Substitutions in a minibinder against an archaeal LAGLIDADG protein

The starting design is a 73-residue minibinder with two helices and three strands, and it has no reliably predicted position on its target. That target is a homing endonuclease LAGLIDADG domain-containing protein from Candidatus Woesearchaeota. All structures and binding changes here are computed, not measured at the bench.

Target sequence: MVGLKRHWMLGFIEASACFSIVIKRGRGYKCKNQVFADFSIKFPPDQHELARAIKKALGAGRIYCRSDKDRRCKEVLLKATALDDVKRIAAFLKMGFVSKARRQEFEVWVRCISSIDAGEHLTKEGLLRIALLREDLHSRRQWNKKNYCTIRQRIDPCEVYKRLGSIPTSCRVCKS

Starting binder sequence: MRELIEDFMREMRGEEIEILEVDRVIITGKSGREYPVNYIIYEDSNGNAWIVVRADLDEDDLTFDDAIRYILQ

A model of the two together, with the target as the first chain:
Amino acid sequence: MVGLKRHWMLGFIEASACFSIVIKRGRGYKCKNQVFADFSIKFPPDQHELARAIKKALGAGRIYCRSDKDRRCKEVLLKATALDDVKRIAAFLKMGFVSKARRQEFEVWVRCISSIDAGEHLTKEGLLRIALLREDLHSRRQWNKKNYCTIRQRIDPCEVYKRLGSIPTSCRVCKS
Amino acid sequence: MRELIEDFMREMRGEEIEILEVDRVIITGKSGREYPVNYIIYEDSNGNAWIVVRADLDEDDLTFDDAIRYILQ
């Protein structure tokens, strides 16, 4: 495939890319939360060549085939989660959005990248700020507010750390 | 979730705590109705563990105790 024009690529990515913020628990002893920005584009199975061209132009990401049970590719996925990859993608896409809504999503996503790059996700305040960015990124999915109640309850720390695969340093039952 | 996080940040300003989880789960009640349940699990400076749960539950269908039990399993 001959190289793609930048303006076409920006339009395509604006229409098709998914920007996400992921916060999930690491597995195993002493694992911290995994916090990362996620960029992805899904393609029909017959568009693998386009996916390769987009990857080459971005200089980032990996291509996956999702197969069904006949081992035929049902979906092609271009995905990037490594910090250097998403930083490169953010630089490529800077100032490239026409839609205000897509630009706002991208800007929230970039703020997450900057926060992670600065190591802010390693503090309680920084982690919670990234969780707020995740909420901002998904604002279109917010339901109407109802009669929400909030409760606070003491729990057995051993139960928490057993499900996380670590032993809490403060659990008296586990220490003794 | 936003209000839970913002309220939590305000309440815990200056406190020495460790955030263990910040997440949302969908829990199905007895009737088959789905409830989004937001929660934060944290450890305080005295070593106690806490859960803060924010949800709009029909307690006849799904109690807060049941929701917490589900989250901790």

Each step makes substitutions in the parent, meaning the best binder design so far, and is compared with it.

1. Phe64→Gln, in the second helix. The mutant is predicted to bind about as well as the parent. An aromatic ring gives way to a polar amide, but neither design docks reliably, so there are no contacts to compare.

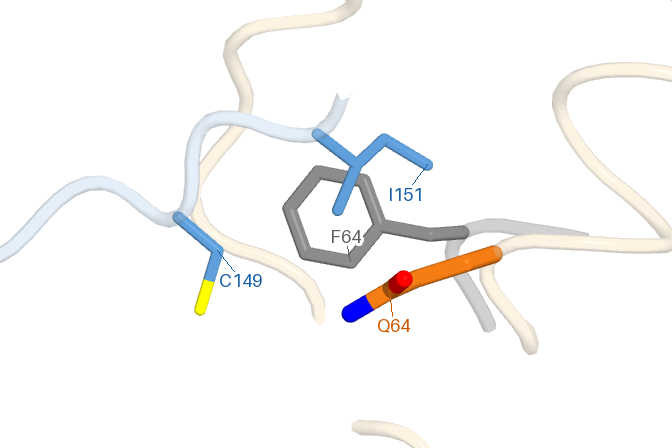
Phe64→Gln with target Cys149 and Ile151, showing the old side chain in gray, the new one in orange and target residues in blue. Throughout, dashed lines are the polar contacts of just the one model drawn; the text follows the consensus of the predictions, so the two can differ.

2. Ile5→Val, in the first helix, and Glu21→Asp, in the first strand. With both, the modelled complex seems about as tightly bound. Each side chain loses one carbon and keeps its character, and the binder's placement stays uncertain.

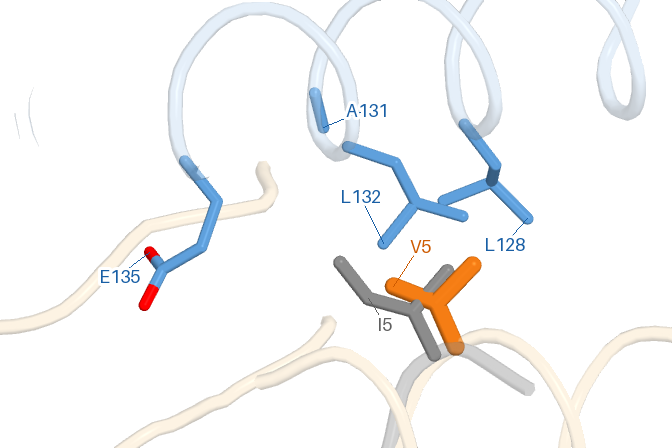
Ile5→Val with target Leu128, Ala131, Leu132 and Glu135.

3. Glu18→Asn, in the first strand. Carrying it, the binder is expected to attach with much the same firmness. Trading the negative charge for a shorter, neutral amide yields no defined interface.

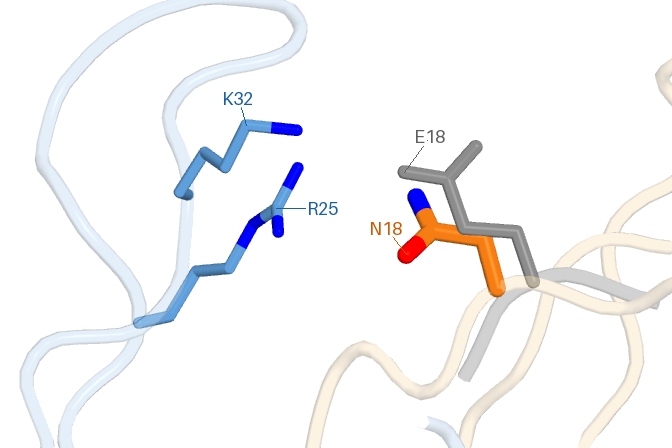
Glu18→Asn with target Arg25 and Lys32.

4. Leu20→Lys, in the first strand, and Ile68→Val, in the second helix. The mutant is predicted to bind roughly as the parent does. One hydrophobic side chain becomes charged and another shrinks, with no dependable contacts before or after.

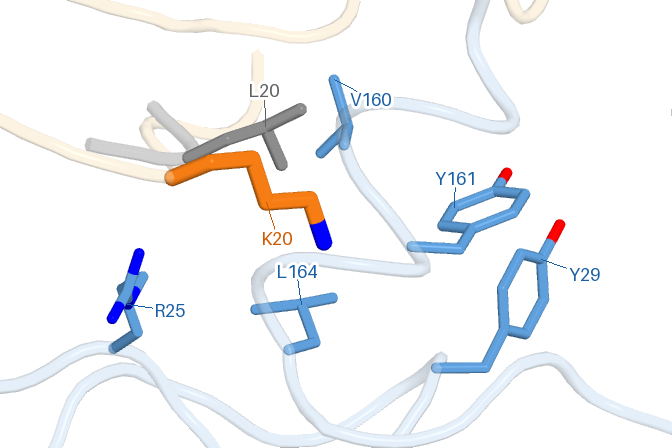
Leu20→Lys with target Arg25, Tyr29, Val160 and Leu164.

5. Tyr42→Trp, in the second strand, and Asp56→Phe, in a loop. The computed complex seems neither tighter nor looser. Extra aromatic surface at these two positions does not settle the binder onto the target.

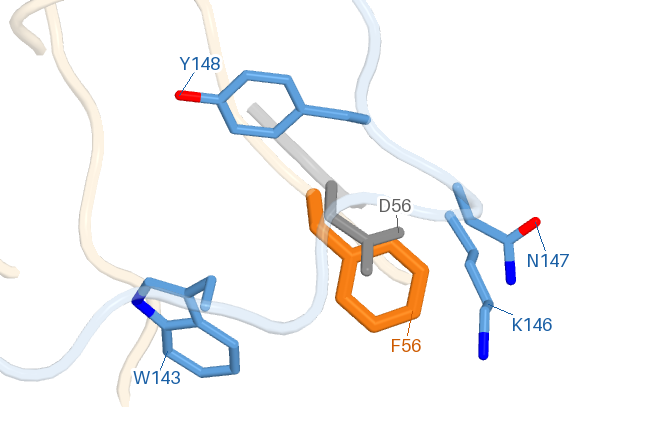
Asp56→Phe with target Trp143, Lys146, Asn147 and Tyr148.

6. Val52→Met and Val53→Leu, neighbours in the third strand. The binder is expected to hold on about equally well. Longer hydrophobic side chains replace two β-branched ones, and the docking remains unresolved.

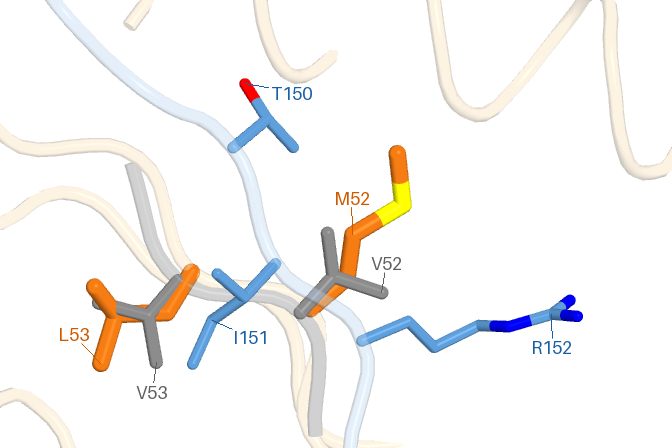
Val52→Met and Val53→Leu with target Thr150, Ile151 and Arg152.

7. Ile19→Val, in the first strand. Predicted binding is essentially that of the parent. Trimming one carbon leaves the placement as unclear as before, and the starting design is still the parent.

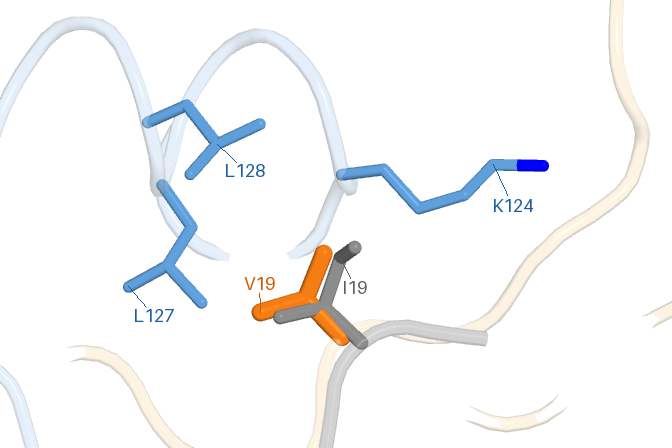
Ile19→Val with target Lys124, Leu127 and Leu128.

8. Glu18→Trp, in the first strand. With this substitution, the modelled complex seems more tightly bound. The binder now takes a defined position, although Trp18 only grazes target Lys30, too light a contact to explain the gain alone. Asparagine also removes the charge in step 3 without helping, so the benefit probably comes from the large ring or from tryptophan's better fit to a strand. Trp18 is carried forward.

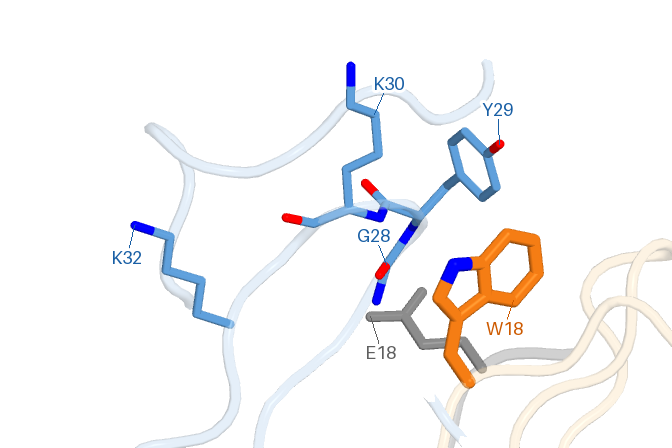
Glu18→Trp with target Gly28, Tyr29, Lys30 and Lys32.

9. Gly14→Pro, in a loop, and Val53→Asp, in the third strand. Carrying these, the binder is predicted to attach far less firmly. In the parent, Gly14 brushes target Lys124 and Val53 makes a backbone-to-backbone hydrogen bond with target Ile151. The variant no longer docks reliably. Aspartate is a poor strand former and may upset that pairing, while proline may distort the loop, but the two effects cannot be separated. Both are dropped.

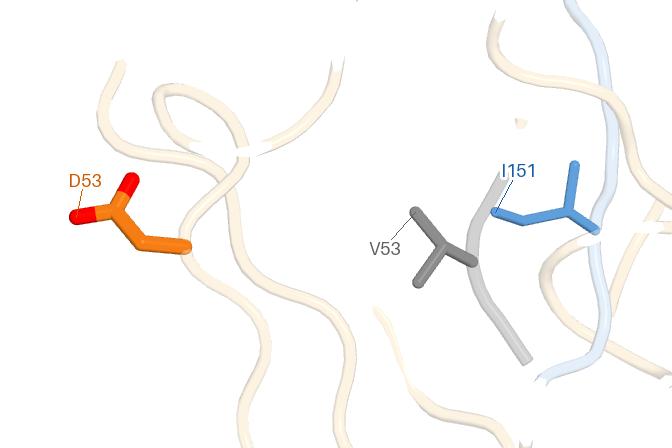
Val53→Asp with target Ile151, the variant overlaid on the parent's pose.

10. Glu3→Asp and Ile5→Val, both in the first helix. The mutant is expected to bind much as the parent does. Asp3 keeps the hydrogen bond that Glu3 makes to target Tyr148. Val5 still rests on target Leu128 and Leu132 but no longer reaches Ala131. Elsewhere, binder Val22 gains contact with target Leu128, and binder Arg54 stops packing against target Thr150. These shifts apparently balance, and the parent stays.

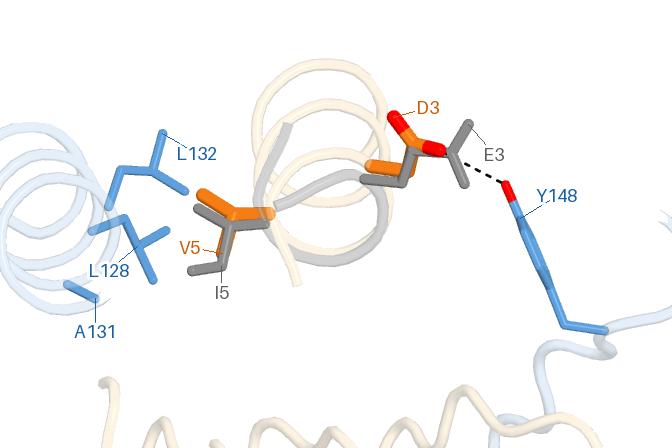
Ile5→Val and Glu3→Asp with target Leu128, Ala131, Leu132 and Tyr148.

11. Glu43→Leu, in the second strand. The computed complex seems about as tightly bound. Neither side chain touches the target consistently. Binder Arg24 gains a salt bridge to target Glu135, and binder Arg33 is no longer near the like charge of target Lys145. Possibly offsetting this, binder Glu3 and Tyr39 lose their hydrogen bonds to target Tyr148 and Arg163, respectively. Glu43 is retained.

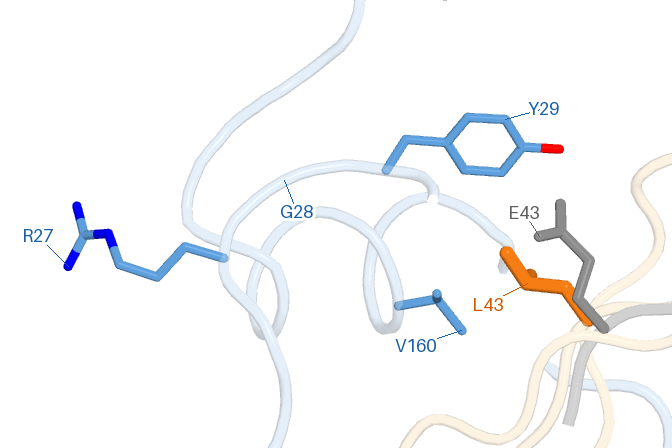
Glu43→Leu with target Arg27, Gly28, Tyr29 and Val160.

12. Glu43→Asp, in the second strand, and Ala55→Val, in the third. The binder is expected to attach less firmly. In the parent, Glu43 has no steady partner, while the Ala55 backbone hydrogen-bonds to that of target Cys149. The variant's position becomes uncertain, so contacts cannot show which substitution is responsible. Aspartate may weaken its strand, or branched valine may crowd the pairing. Neither is kept.

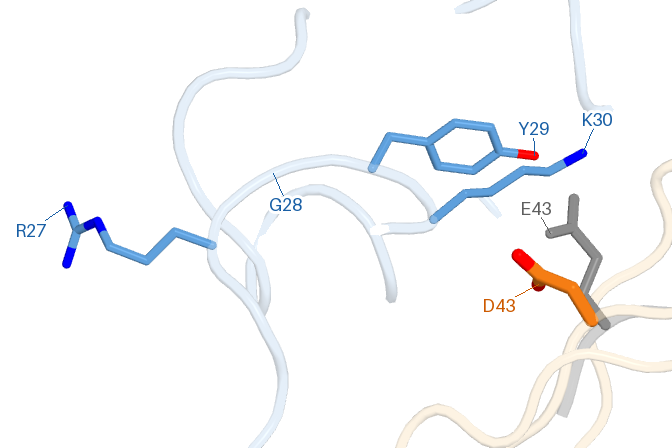
Glu43→Asp with target Arg27, Gly28, Tyr29 and Lys30.

13. Glu3→Tyr, in the first helix, and Ala49→Phe, in the third strand. The mutant is predicted to bind far more avidly than the parent. Position 3 trades its hydrogen bond to target Tyr148 for packing against target Asn144. Ala49 lies against target Ile155 and Pro157, whereas Phe49 spans target Tyr29, Pro157 and Val160 and preserves the backbone hydrogen bond to Ile155.

Elsewhere, binder Trp18 gains a hydrogen bond to the target Cys31 backbone, binder Glu43 forms a salt bridge with target Lys30, and binder Ile41 shifts from target Val160 to Arg163. The phenyl ring plausibly covers a largely hydrophobic patch that is too broad for alanine, though its share cannot be separated from that of Tyr3. Both are carried forward.

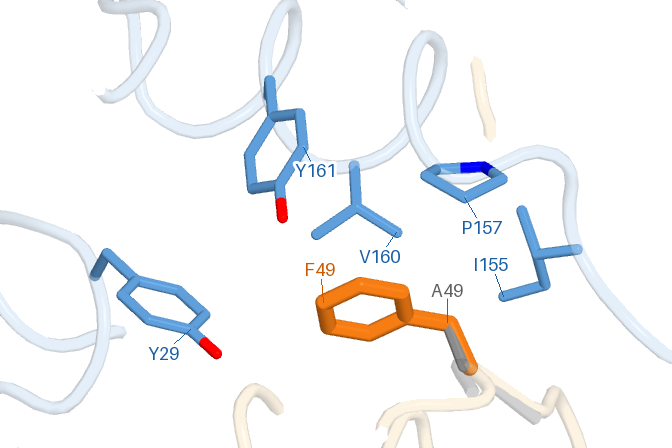
Ala49→Phe with target Tyr29, Ile155, Pro157 and Val160.

14. Trp18→Tyr, in the first strand, and Trp50→His, in the third. With these, the modelled complex seems more loosely bound. Tyr18 keeps the hydrogen bond to the target Cys31 backbone and sits against Lys30 and Cys31, but loses tryptophan's contacts with target Tyr29 and Leu164. His50 only skims target Arg152 through Ile155, where Trp50 lies against Arg152, Gln153 and Arg154. Both smaller rings cover less of the target, and either could account for the loss. The tryptophans stay.

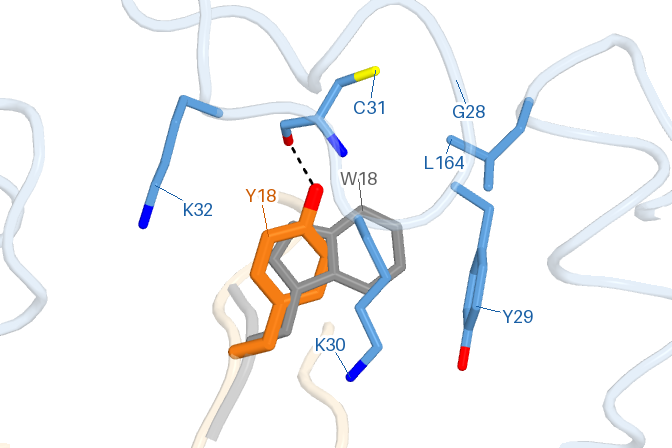
Trp18→Tyr with target Tyr29, Lys30, Cys31 and Leu164.

15. Ala55→Pro, at the end of the third strand. Carrying it, the binder is predicted to hold the target less firmly. Pro55 touches target Cys149, Thr150 and Ile151, but alanine's backbone hydrogen bond to Cys149 is gone. Binder Arg54 also loses its hydrogen bond to target Thr150, and binder Phe64 its contact with target Cys149. Proline has no backbone NH, so broken strand pairing likely outweighs the added packing. The parent is unchanged.

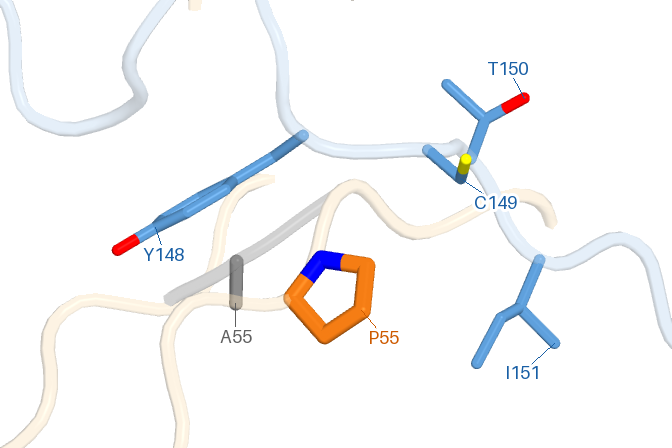
Ala55→Pro with target Tyr148, Cys149, Thr150 and Ile151.

16. Arg2→His, in the first helix, and Ala55→Met, in the third strand. The mutant is expected to bind more avidly than the parent. His2 replaces arginine's salt bridge to target Asp136 with a hydrogen bond and adds packing against target Leu132 and Glu135. Met55, unlike proline, keeps the backbone bond to target Cys149. Binder Leu57 and Phe64 gain contacts with target Cys149 and Thr150, respectively, while binder Glu21 stops packing against target Arg163. A closer fit at either site could explain the gain, and both substitutions are kept.

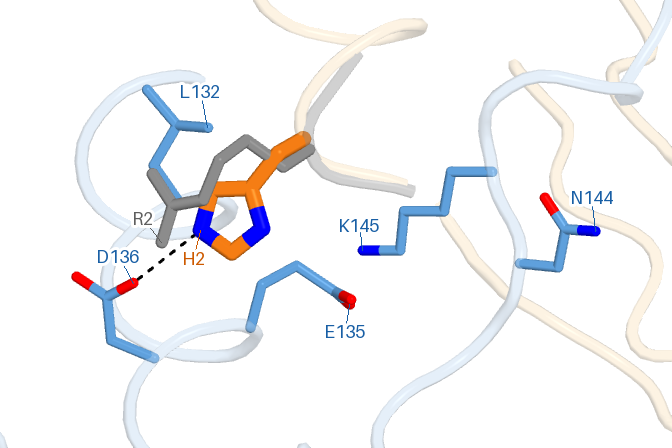
Arg2→His with target Leu132, Glu135 and Asp136.

The best design overall carries Arg2→His, Glu3→Tyr, Glu18→Trp, Ala49→Phe and Ala55→Met. It is predicted to bind far better than the starting design, through a confidently modelled interface.

Final binder sequence: MHYLIEDFMREMRGEEIWILEVDRVIITGKSGREYPVNYIIYEDSNGNFWIVVRMDLDEDDLTFDDAIRYILQ

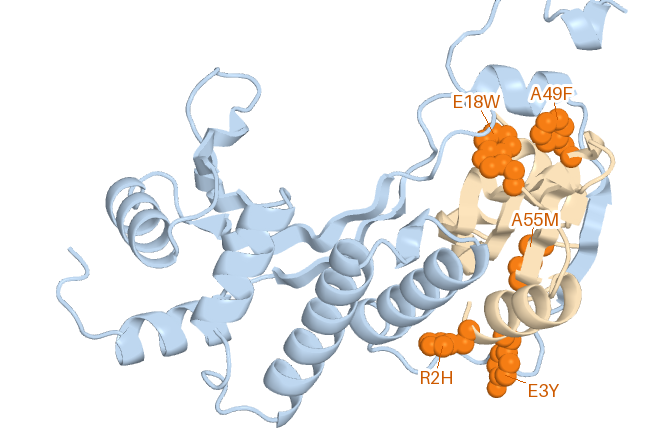
The whole final complex, with the target in pale blue, the binder in pale orange and side chains that differ from the start as orange spheres.

Against this target, the predictions favor a binder strand paired with target Cys149 through Ile155. Binder positions 49, 51, 53 and 55 supply the backbone hydrogen bonds and call for residues compatible with a strand. Large aromatics are favored around this pairing: Trp18 against target Tyr29, Lys30 and Leu164, Phe49 against target Ile155, Pro157 and Val160, and Trp50 along target Arg152 through Arg154. Of these, only Trp18 has its benefit shown in isolation.

On the target helix around Leu128, the preferred design places hydrophobic Ile5, Phe8, Met9 and Ile19. Nearby, binder His2 both packs and hydrogen-bonds, and binder Tyr3 ends up against target Lys145. Complementary charges complete the interface, with binder Glu11 meeting target Arg152, Glu21 meeting target Arg25 and Arg163, Glu43 meeting target Lys30, and Arg24 meeting target Glu135.

The predictions argue most directly against proline at binder position 55. Paired substitutions also suggest caution with smaller rings at 18 and 50, aspartate at 43 or 53, valine at 55 and proline at 14.